# Side-chain changes in a minibinder against an mRNA interferase

The surface that the binder covered on its target, an mRNA interferase from Alphaproteobacteria, consisted largely of loops, flanked by strands and part of a helix. It combined a nonpolar patch built around tryptophan and proline with a polar region rich in charged side chains. All structures and outcomes described here were predicted by computation, and none was measured in an experiment.

Target sequence: MTIPADRPHEPGDLILVDLDPVLGTEQRGKRPVLIISTLEMNTLTRRIIICPVTRNRDPWPTKVFLPEGLGADGAVLADQVRSIDRRARILRSLGTVPDPILAEVRAKVAALIGLQFDSETEESSAP

Starting minibinder sequence: QGPSSFRELKEDYMRKQGVKSEEEFMRKAREYQQDQEDENKNYDENMTNEEYERKKLARRAARQ

Computed backbone of the complex, before any changes:
Amino acid sequence: MTIPADRPHEPGDLILVDLDPVLGTEQRGKRPVLIISTLEMNTLTRRIIICPVTRNRDPWPTKVFLPEGLGADGAVLADQVRSIDRRARILRSLGTVPDPILAEVRAKVAALIGLQFDSETEESSAP
Amino acid sequence: QGPSSFRELKEDYMRKQGVKSEEEFMRKAREYQQDQEDENKNYDENMTNEEYERKKLARRAARQ
């Protein structure tokens, strides 16, 4: 089975992107990033929402550490969530993260932007 | 289960790292921000993990 270069980008994918230009403490350069936006957004628009990965494993409240053996090493920076143009910035695929990692990153982003996140299972079936 | 605010993330971090005061947390936050700036200035995606860690620690030591 071959993964084509243009396959739809899915939440949980790790990709190598060029983040420049940036300023200050914004993560820069060619780095792994984690896609956190939904498949619907990723296919219907040119943009995706990502969090970069740092190789710095020093603890911080907004980091989610990656397990060993993935296509990127280090920690996901939930506080550096960005919208990027997928056609202009993506260099290559690096695999995927386990579902619990994606869930943790999404939860931290939600907390950082002031959304109330219900950690209990709360299905949204409307009557 | 999951955090619902930055305050919860900070409290969990402080408990896990043994940080017991706001003053200590703010000192660590300034260090973290400086580390990010230094790493961005010196970023090299081709560096091995061992080389990355060695250079990170050297830059941190030089700030002291």
């Amino acid at each position: 089975m071959t993964i084509p270069a243009d396959r739809p980008h899915e939440p949980g994918d790790l990709i190598l992107v060029d983040l420049d230009p940036v300023l200050g403490t914004e993560q820069r350069g060619k780095r792994p990033v984690l896609i956190i936006s939904t498949l619907e957004m990723n296919t219907l628009t040119r943009r995706i929402i990502i969090c970069p990965v740092t190789r710095n494993r020093d603890p911080w409240p907004t980091k989610v550490f990656l397990p060993e053996g993935l296509g990127a090493d280090g920690a996901v920076l939930a506080d550096q969530v960005r919208s990027i143009d997928r056609r202009a910035r993506i260099l290559r695929s690096l695999g995927t993260v386990p579902d619990p990692i994606l869930a943790e990153v999404r939860a931290k982003v939600a907390a950082l932007i002031g959304l109330q996140f219900d950690s209990e299972t709360e299905e949204s079936s409307a009557p | 289960q999951g955090p619902s605010s930055f305050r919860e993330l900070k409290e969990d971090y402080m408990r896990k790292q043994g940080v017991k005061s706001e003053e200590e947390f703010m000192r660590k936050a300034r260090e973290y921000q400086q580390d990010q700036e230094d790493e961005n200035k010196n970023y090299d995606e081709n560096m091995t993990n061992e080389e990355y860690e060695r250079k990170k620690l050297a830059r941190r030591a030089a700030r002291q």

The binder had 64 residues and three helices. Its first two helices met target P59, W60 and P61, while the end of the second helix, the following loop and the third helix faced the polar region. Each variant was made from, and compared with, the best design so far, called the baseline.

## N49Q

Binder N49, in the third helix, formed a hydrogen bond with target D73. Relative to the baseline, N49Q was predicted to be neutral for binding and was not kept. The longer amide instead bonded to the backbone of target R55 and rested against R57, apparently trading one polar contact for a comparable one.

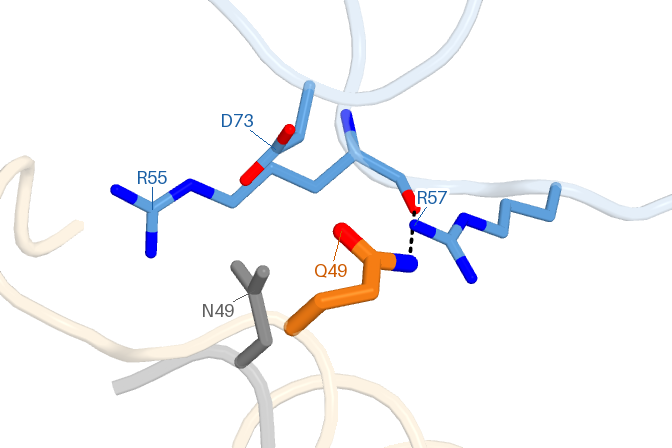
N49Q near target R55, R57 and D73, with the old side chain gray, the new one orange and target residues blue. Here and below, any dashes link polar atoms that lie close in one sampled model; the text goes by what most predictions agree on, which may be fewer bonds.

## Y32V

Binder Y32, in the second helix, lay against target W60 and K63. With Y32V, the design ranked alongside the baseline in predicted binding, and tyrosine stayed. Valine still reached W60 but not K63, suggesting that the full ring was dispensable in this background.

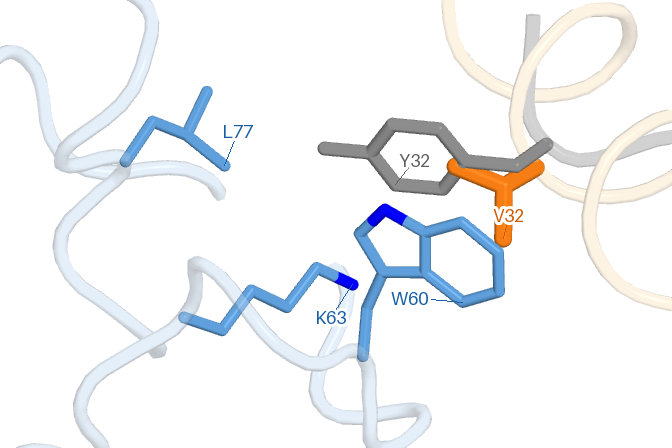
Y32V with target W60, K63 and L77.

## Y13N

Binder Y13, in the first helix, covered target P59, W60 and P61. The computed effect of Y13N on binding was a reduction, and the change was discarded. Asparagine retained W60 and P61 but lost P59. A small polar amide was probably a poor substitute for a broad ring over these nonpolar residues.

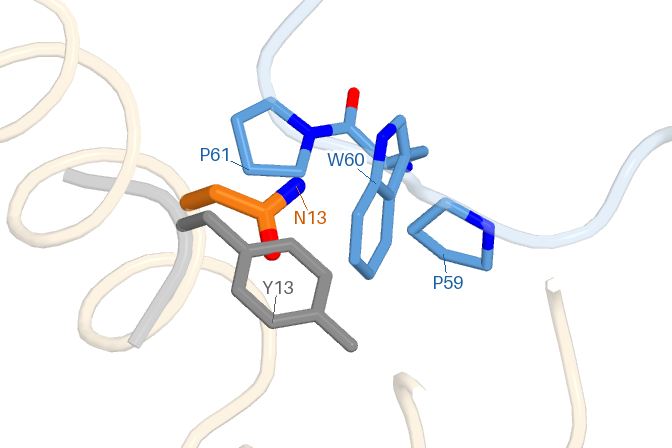
Y13N with target P59, W60 and P61.

## Q17N

Binder Q17, further along the first helix, leaned on target P59. What Q17N produced in the model was unaltered binding, so the baseline stood. The shorter amide still reached P59, which may explain why removing a methylene mattered little.

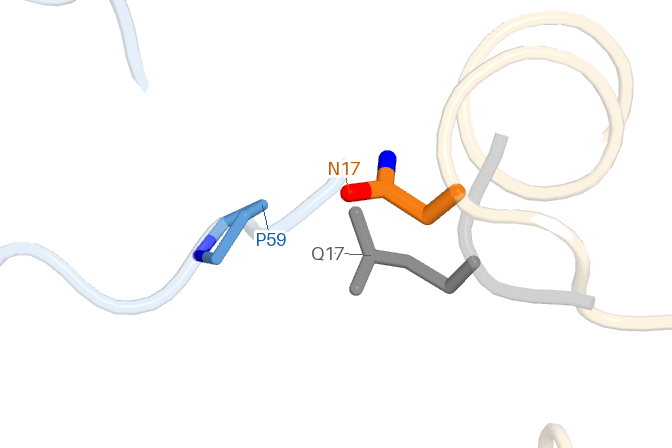
Q17N beside target P59.

## Y13L

This variant replaced the ring of binder Y13, which spanned target P59, W60 and P61, with a branched aliphatic group. In short, Y13L gave worse predicted binding and was dropped. Leucine touched the same residues, although binder Y52 lost its hydrogen bond to the backbone of target N56. Taken with Y13N, this suggested that hydrophobicity alone was insufficient and that a flat aromatic face suited the proline and tryptophan rings.

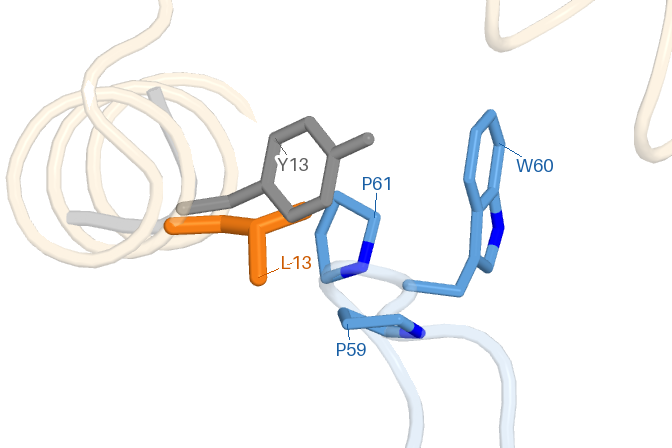
Y13L with target P59, W60 and P61.

## P3L

Binder P3, in the N-terminal loop, grazed target A107 and A111. P3L was expected to be neutral for binding and was not adopted. Leucine only brushed A111, so its additional nonpolar surface probably found little to bury against.

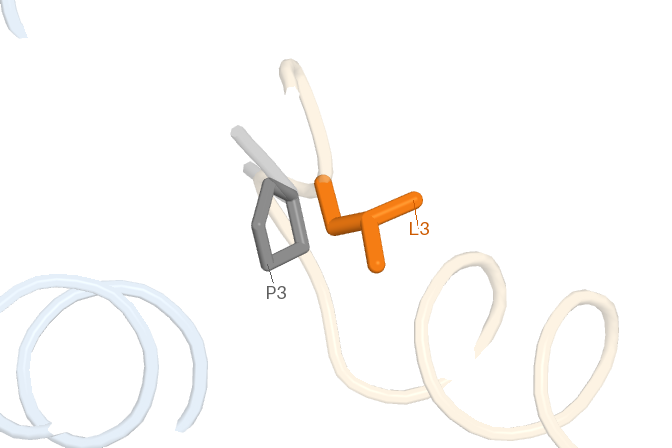
P3L, with no target residue close enough to be drawn.

## M47D

Binder M47, in the loop between the second and third helices, hydrogen-bonded to target R55 through its backbone. With M47D, the design ranked above the baseline in predicted binding and replaced it.

Aspartate preserved the backbone bond. Elsewhere, binder E39 gained a salt bridge with target R31, and binder Y43 no longer rested against target K30. That bridge had also appeared in neutral variants, so the contacts did not clearly explain the gain. One possibility is that a long, nonpolar methionine was poorly suited to this polar loop.

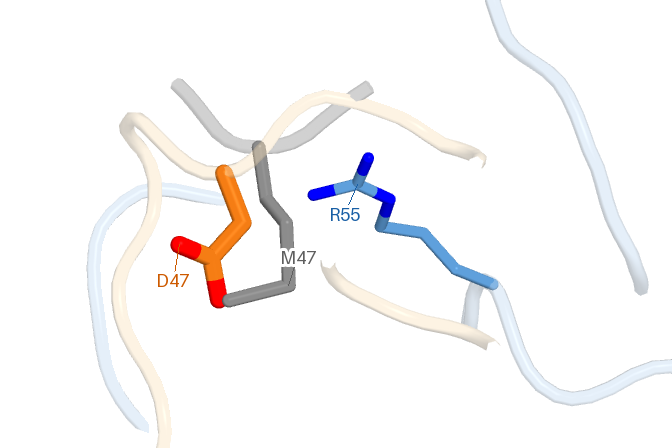
M47D beside target R55.

## N40D

Binder N40, late in the second helix, hydrogen-bonded to the backbones of target G24 and E26 and lay against R28. Judged against the M47D baseline, the predicted effect of N40D on binding was a large improvement, and M47D+N40D was carried forward.

Aspartate exchanged those partners for target R31, forming a salt bridge and a hydrogen bond from its own backbone. Other contacts along the helix shifted as well: binder Y32 gained contact with target L77 and a hydrogen bond to target D79, and binder D35 bonded to target N56. Binder Q36 and E37 left target T25, and binder L9 left target L112. A carboxylate cannot donate hydrogen bonds as an amide does, but it pairs well with arginine, and this preference plausibly settled the helix into a better position.

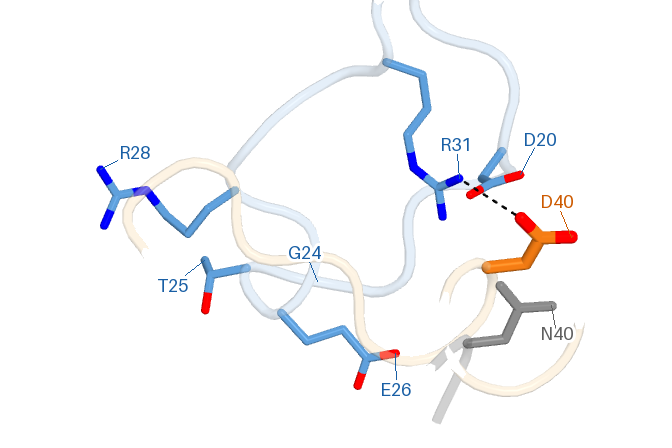
N40D with target D20, G24, T25, E26, R28 and R31.

## Q17F

Binder Q17, still against target P59, was next changed to an aromatic residue. Q17F left modeled binding unaltered and was not retained. Phenylalanine contacted the same proline, and binder L9 regained target L112. As glutamine, asparagine and phenylalanine all served, this position appeared to make few chemical demands.

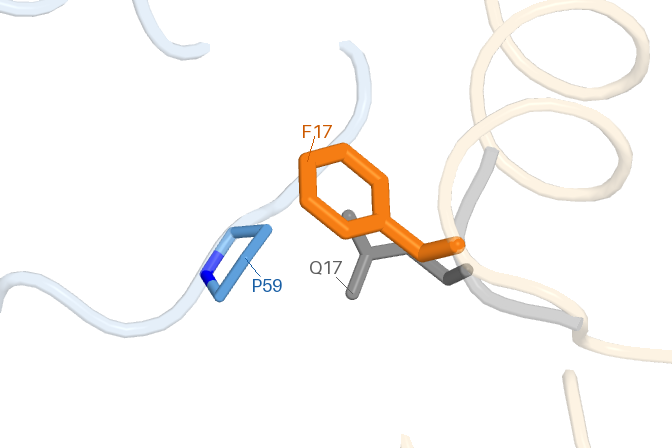
Q17F beside target P59.

## D47Q

Binder D47 held target R55 through a main-chain hydrogen bond. The prediction for D47Q was, briefly, no change in binding, and aspartate remained. Glutamine kept that bond, while binder K56 gained one to target N56. The earlier benefit of M47D therefore seemed not to depend on negative charge.

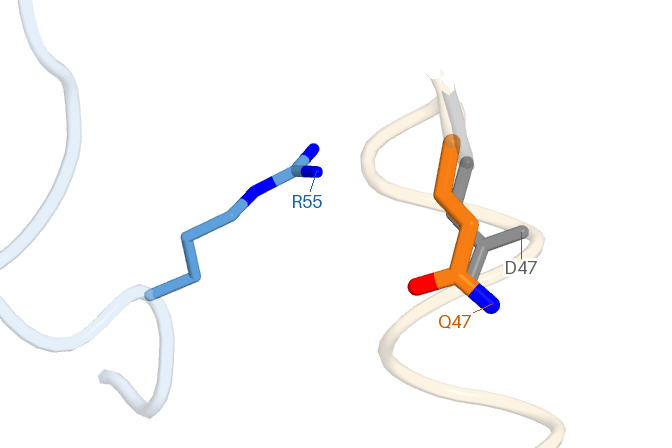
D47Q beside target R55.

## Q1L

Binder Q1, at the N-terminus, had no persistent contact with the target. Q1L was computed to be neutral for binding and was set aside. Leucine found no stable partner either, as might be expected at a mobile chain end.

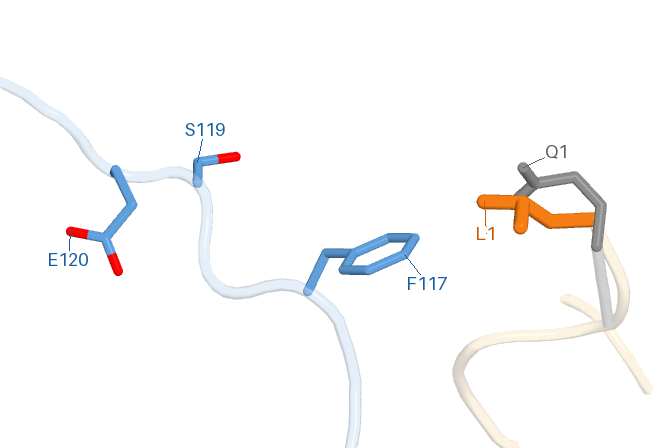
Q1L with target F117, S119 and E120.

## D40S

Binder D40 engaged target R31 through both its carboxylate and its backbone. With D40S, the design fell below the baseline in predicted binding, so aspartate was retained. Serine lost these interactions and only skimmed target E26 and R28, while binder Q36 lost a hydrogen bond to target T54. Since neither serine nor asparagine matched aspartate, charge pairing with R31 was the likely advantage at this position.

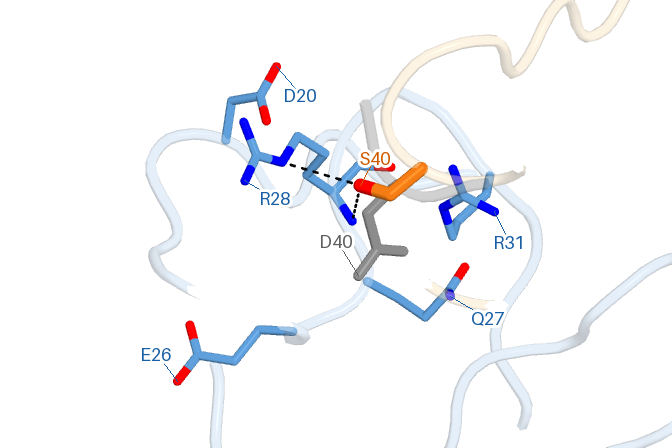
D40S with target D20, E26, Q27, R28 and R31.

## Y52D

Binder Y52, in the third helix, lay across target R55 and N56 and hydrogen-bonded to the backbone of the latter. The modeled effect of Y52D on binding was a reduction, and the variant was rejected. Aspartate touched only R55, and binder N49 lost its hydrogen bond to that arginine, although the backbone of binder D44 gained one. Placing an acid near an arginine apparently did not compensate for the reach and surface of tyrosine.

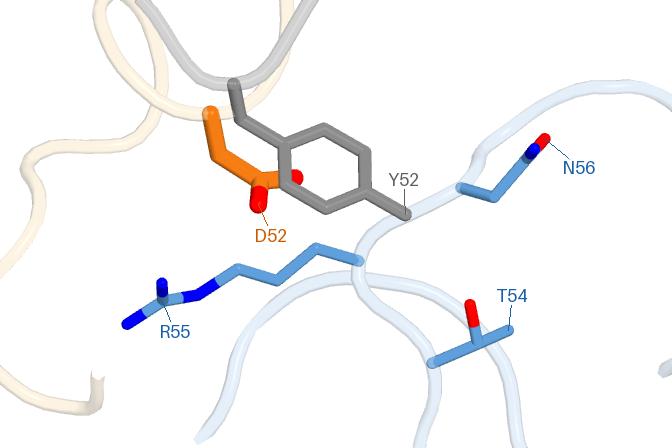
Y52D with target T54, R55 and N56.

## D35R

Binder D35, in the second helix, hydrogen-bonded to target N56 while sitting near the similarly charged target D58. What D35R produced was far weaker predicted binding, and it was not carried forward.

Arginine did form a salt bridge with D58, but the bond to N56 disappeared. Binder Y32 also lost target L77 and D79, and binder F25 lost target P61. New contacts from binder L9 to target L112 and from binder Y43 to the backbone of target K30 did not offset this. The bulkier side chain probably disturbed the seating of the second helix, at a cost well above any benefit from relieving the repulsion.

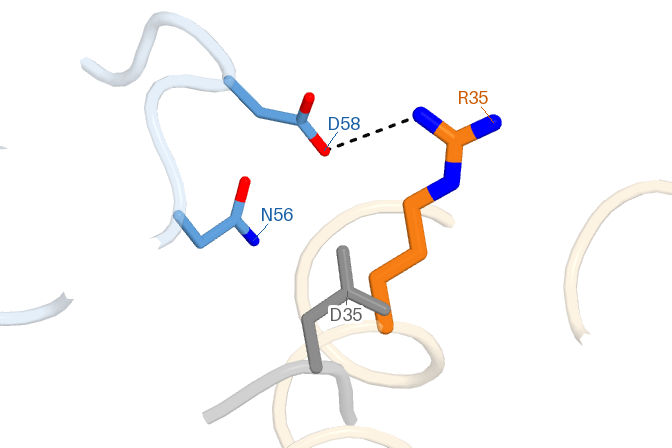
D35R with target N56 and D58.

## Y13F

This change removed only the hydroxyl from binder Y13, whose ring covered target P59, W60 and P61. In brief, Y13F brought no expected change in binding, and tyrosine stayed. Phenylalanine maintained the same contacts. Set beside the asparagine and leucine variants, this pointed to the aromatic ring as the feature that mattered.

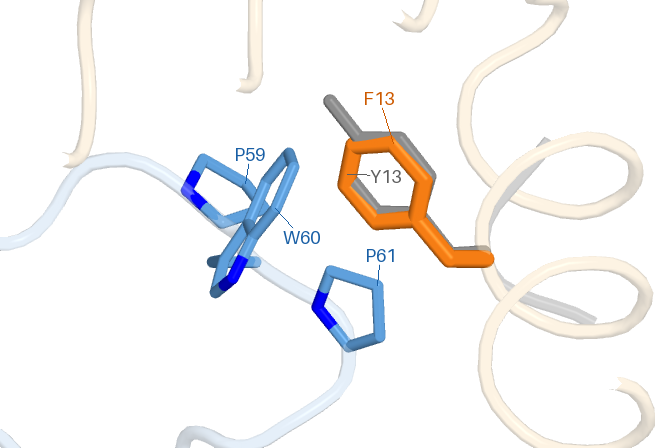
Y13F with target P59, W60 and P61.

## K56N

Binder K56, in the third helix, formed a salt bridge with target D58. Relative to the baseline, K56N was predicted to be neutral for binding and was not kept. The new asparagine lost the bridge and made only glancing contact with target N56. Binder R60 also paired with D58, which may have made the lysine redundant.

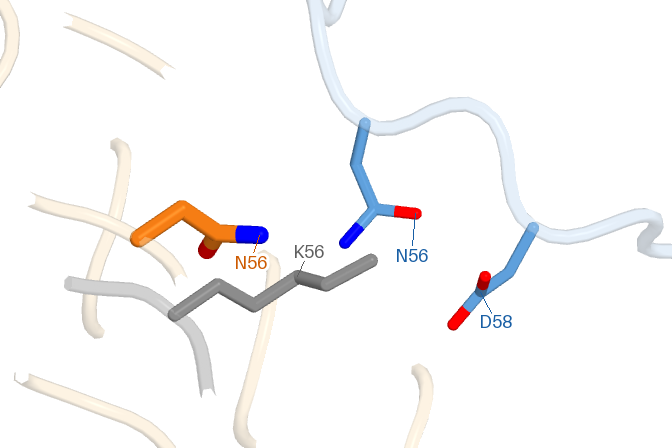
Binder change K56N with target N56 and D58.

## N49Q revisited

In the current baseline, binder N49 hydrogen-bonded to target R55 rather than D73. With N49Q, the design again ranked alongside the baseline in modeled binding, and asparagine stayed. Glutamine bonded to the backbone of R55, and the backbone of binder T48 gained a bond to the same arginine. Either amide seemed adequate in both backgrounds.

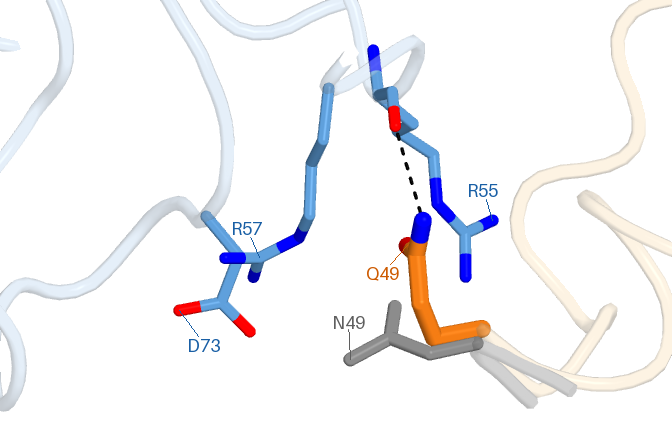
N49Q with target R55, R57 and D73.

## D47A

Binder D47, whose backbone bonded to target R55, was here trimmed to a methyl side chain. The computed effect of D47A on binding was neutral, leaving the baseline in place. Alanine preserved the bond. With aspartate, glutamine and alanine performing alike, the earlier gain was more plausibly due to removing methionine than to any particular replacement.

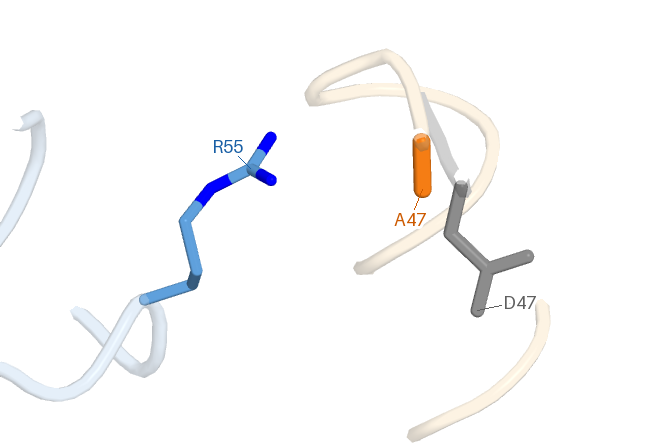
D47A beside target R55.

## K28A

Binder K28, in the second helix, made only marginal contact with target W60. K28A produced unaltered binding in the prediction and was not adopted. Alanine was similarly peripheral to W60, suggesting that the long lysine side chain had contributed little.

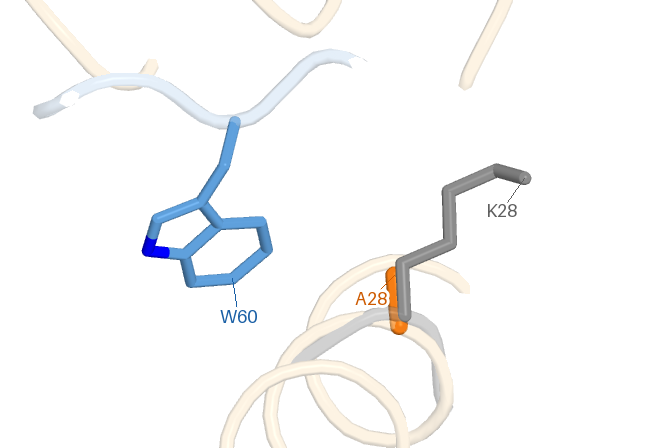
K28A beside target W60.

## The resulting design

The best design overall was M47D+N40D, which ranked far above the starting minibinder in predicted binding and had a confidently modeled interface.

Final sequence: QGPSSFRELKEDYMRKQGVKSEEEFMRKAREYQQDQEDEDKNYDENDTNEEYERKKLARRAARQ

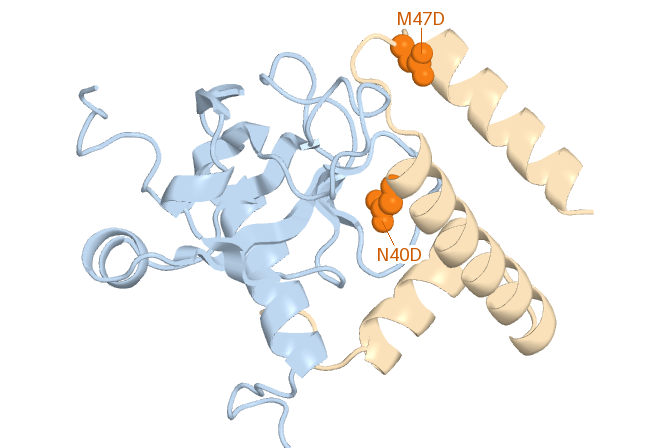
The whole final complex, with the target pale blue, the binder pale orange and the side chains changed by M47D+N40D as orange spheres.

## What the target wants from a binder

In the polar region, the predictions favored aspartate at binder position 40, paired with target R31, over the uncharged asparagine or serine. They also favored keeping aspartate at binder position 35, bonded to target N56, and tyrosine at position 52, spanning target R55 and N56. Binder position 47 met target R55 through its backbone and accepted aspartate, glutamine or alanine, with methionine less favorable.

Over target P59, W60 and P61, the predictions favored an aromatic ring, either tyrosine or phenylalanine, at binder position 13. Binder F25 and A29 also covered this patch, and binder F6 and L9 reached the target helix, but these residues were never varied. Binder positions 1, 3, 17, 28, 49 and 56 tolerated the changes tried. Position 32 tolerated valine, though only tested before its tyrosine gained contacts with target L77 and D79.

The changes to avoid, according to the predictions, were removing the ring at binder position 13, removing the charge at 40, and placing aspartate at 52 or arginine at 35. The last two put a charge beside an opposite one on the target yet weakened predicted binding, suggesting that a new charge pair helps here only when the surrounding packing and hydrogen bonds can accommodate it.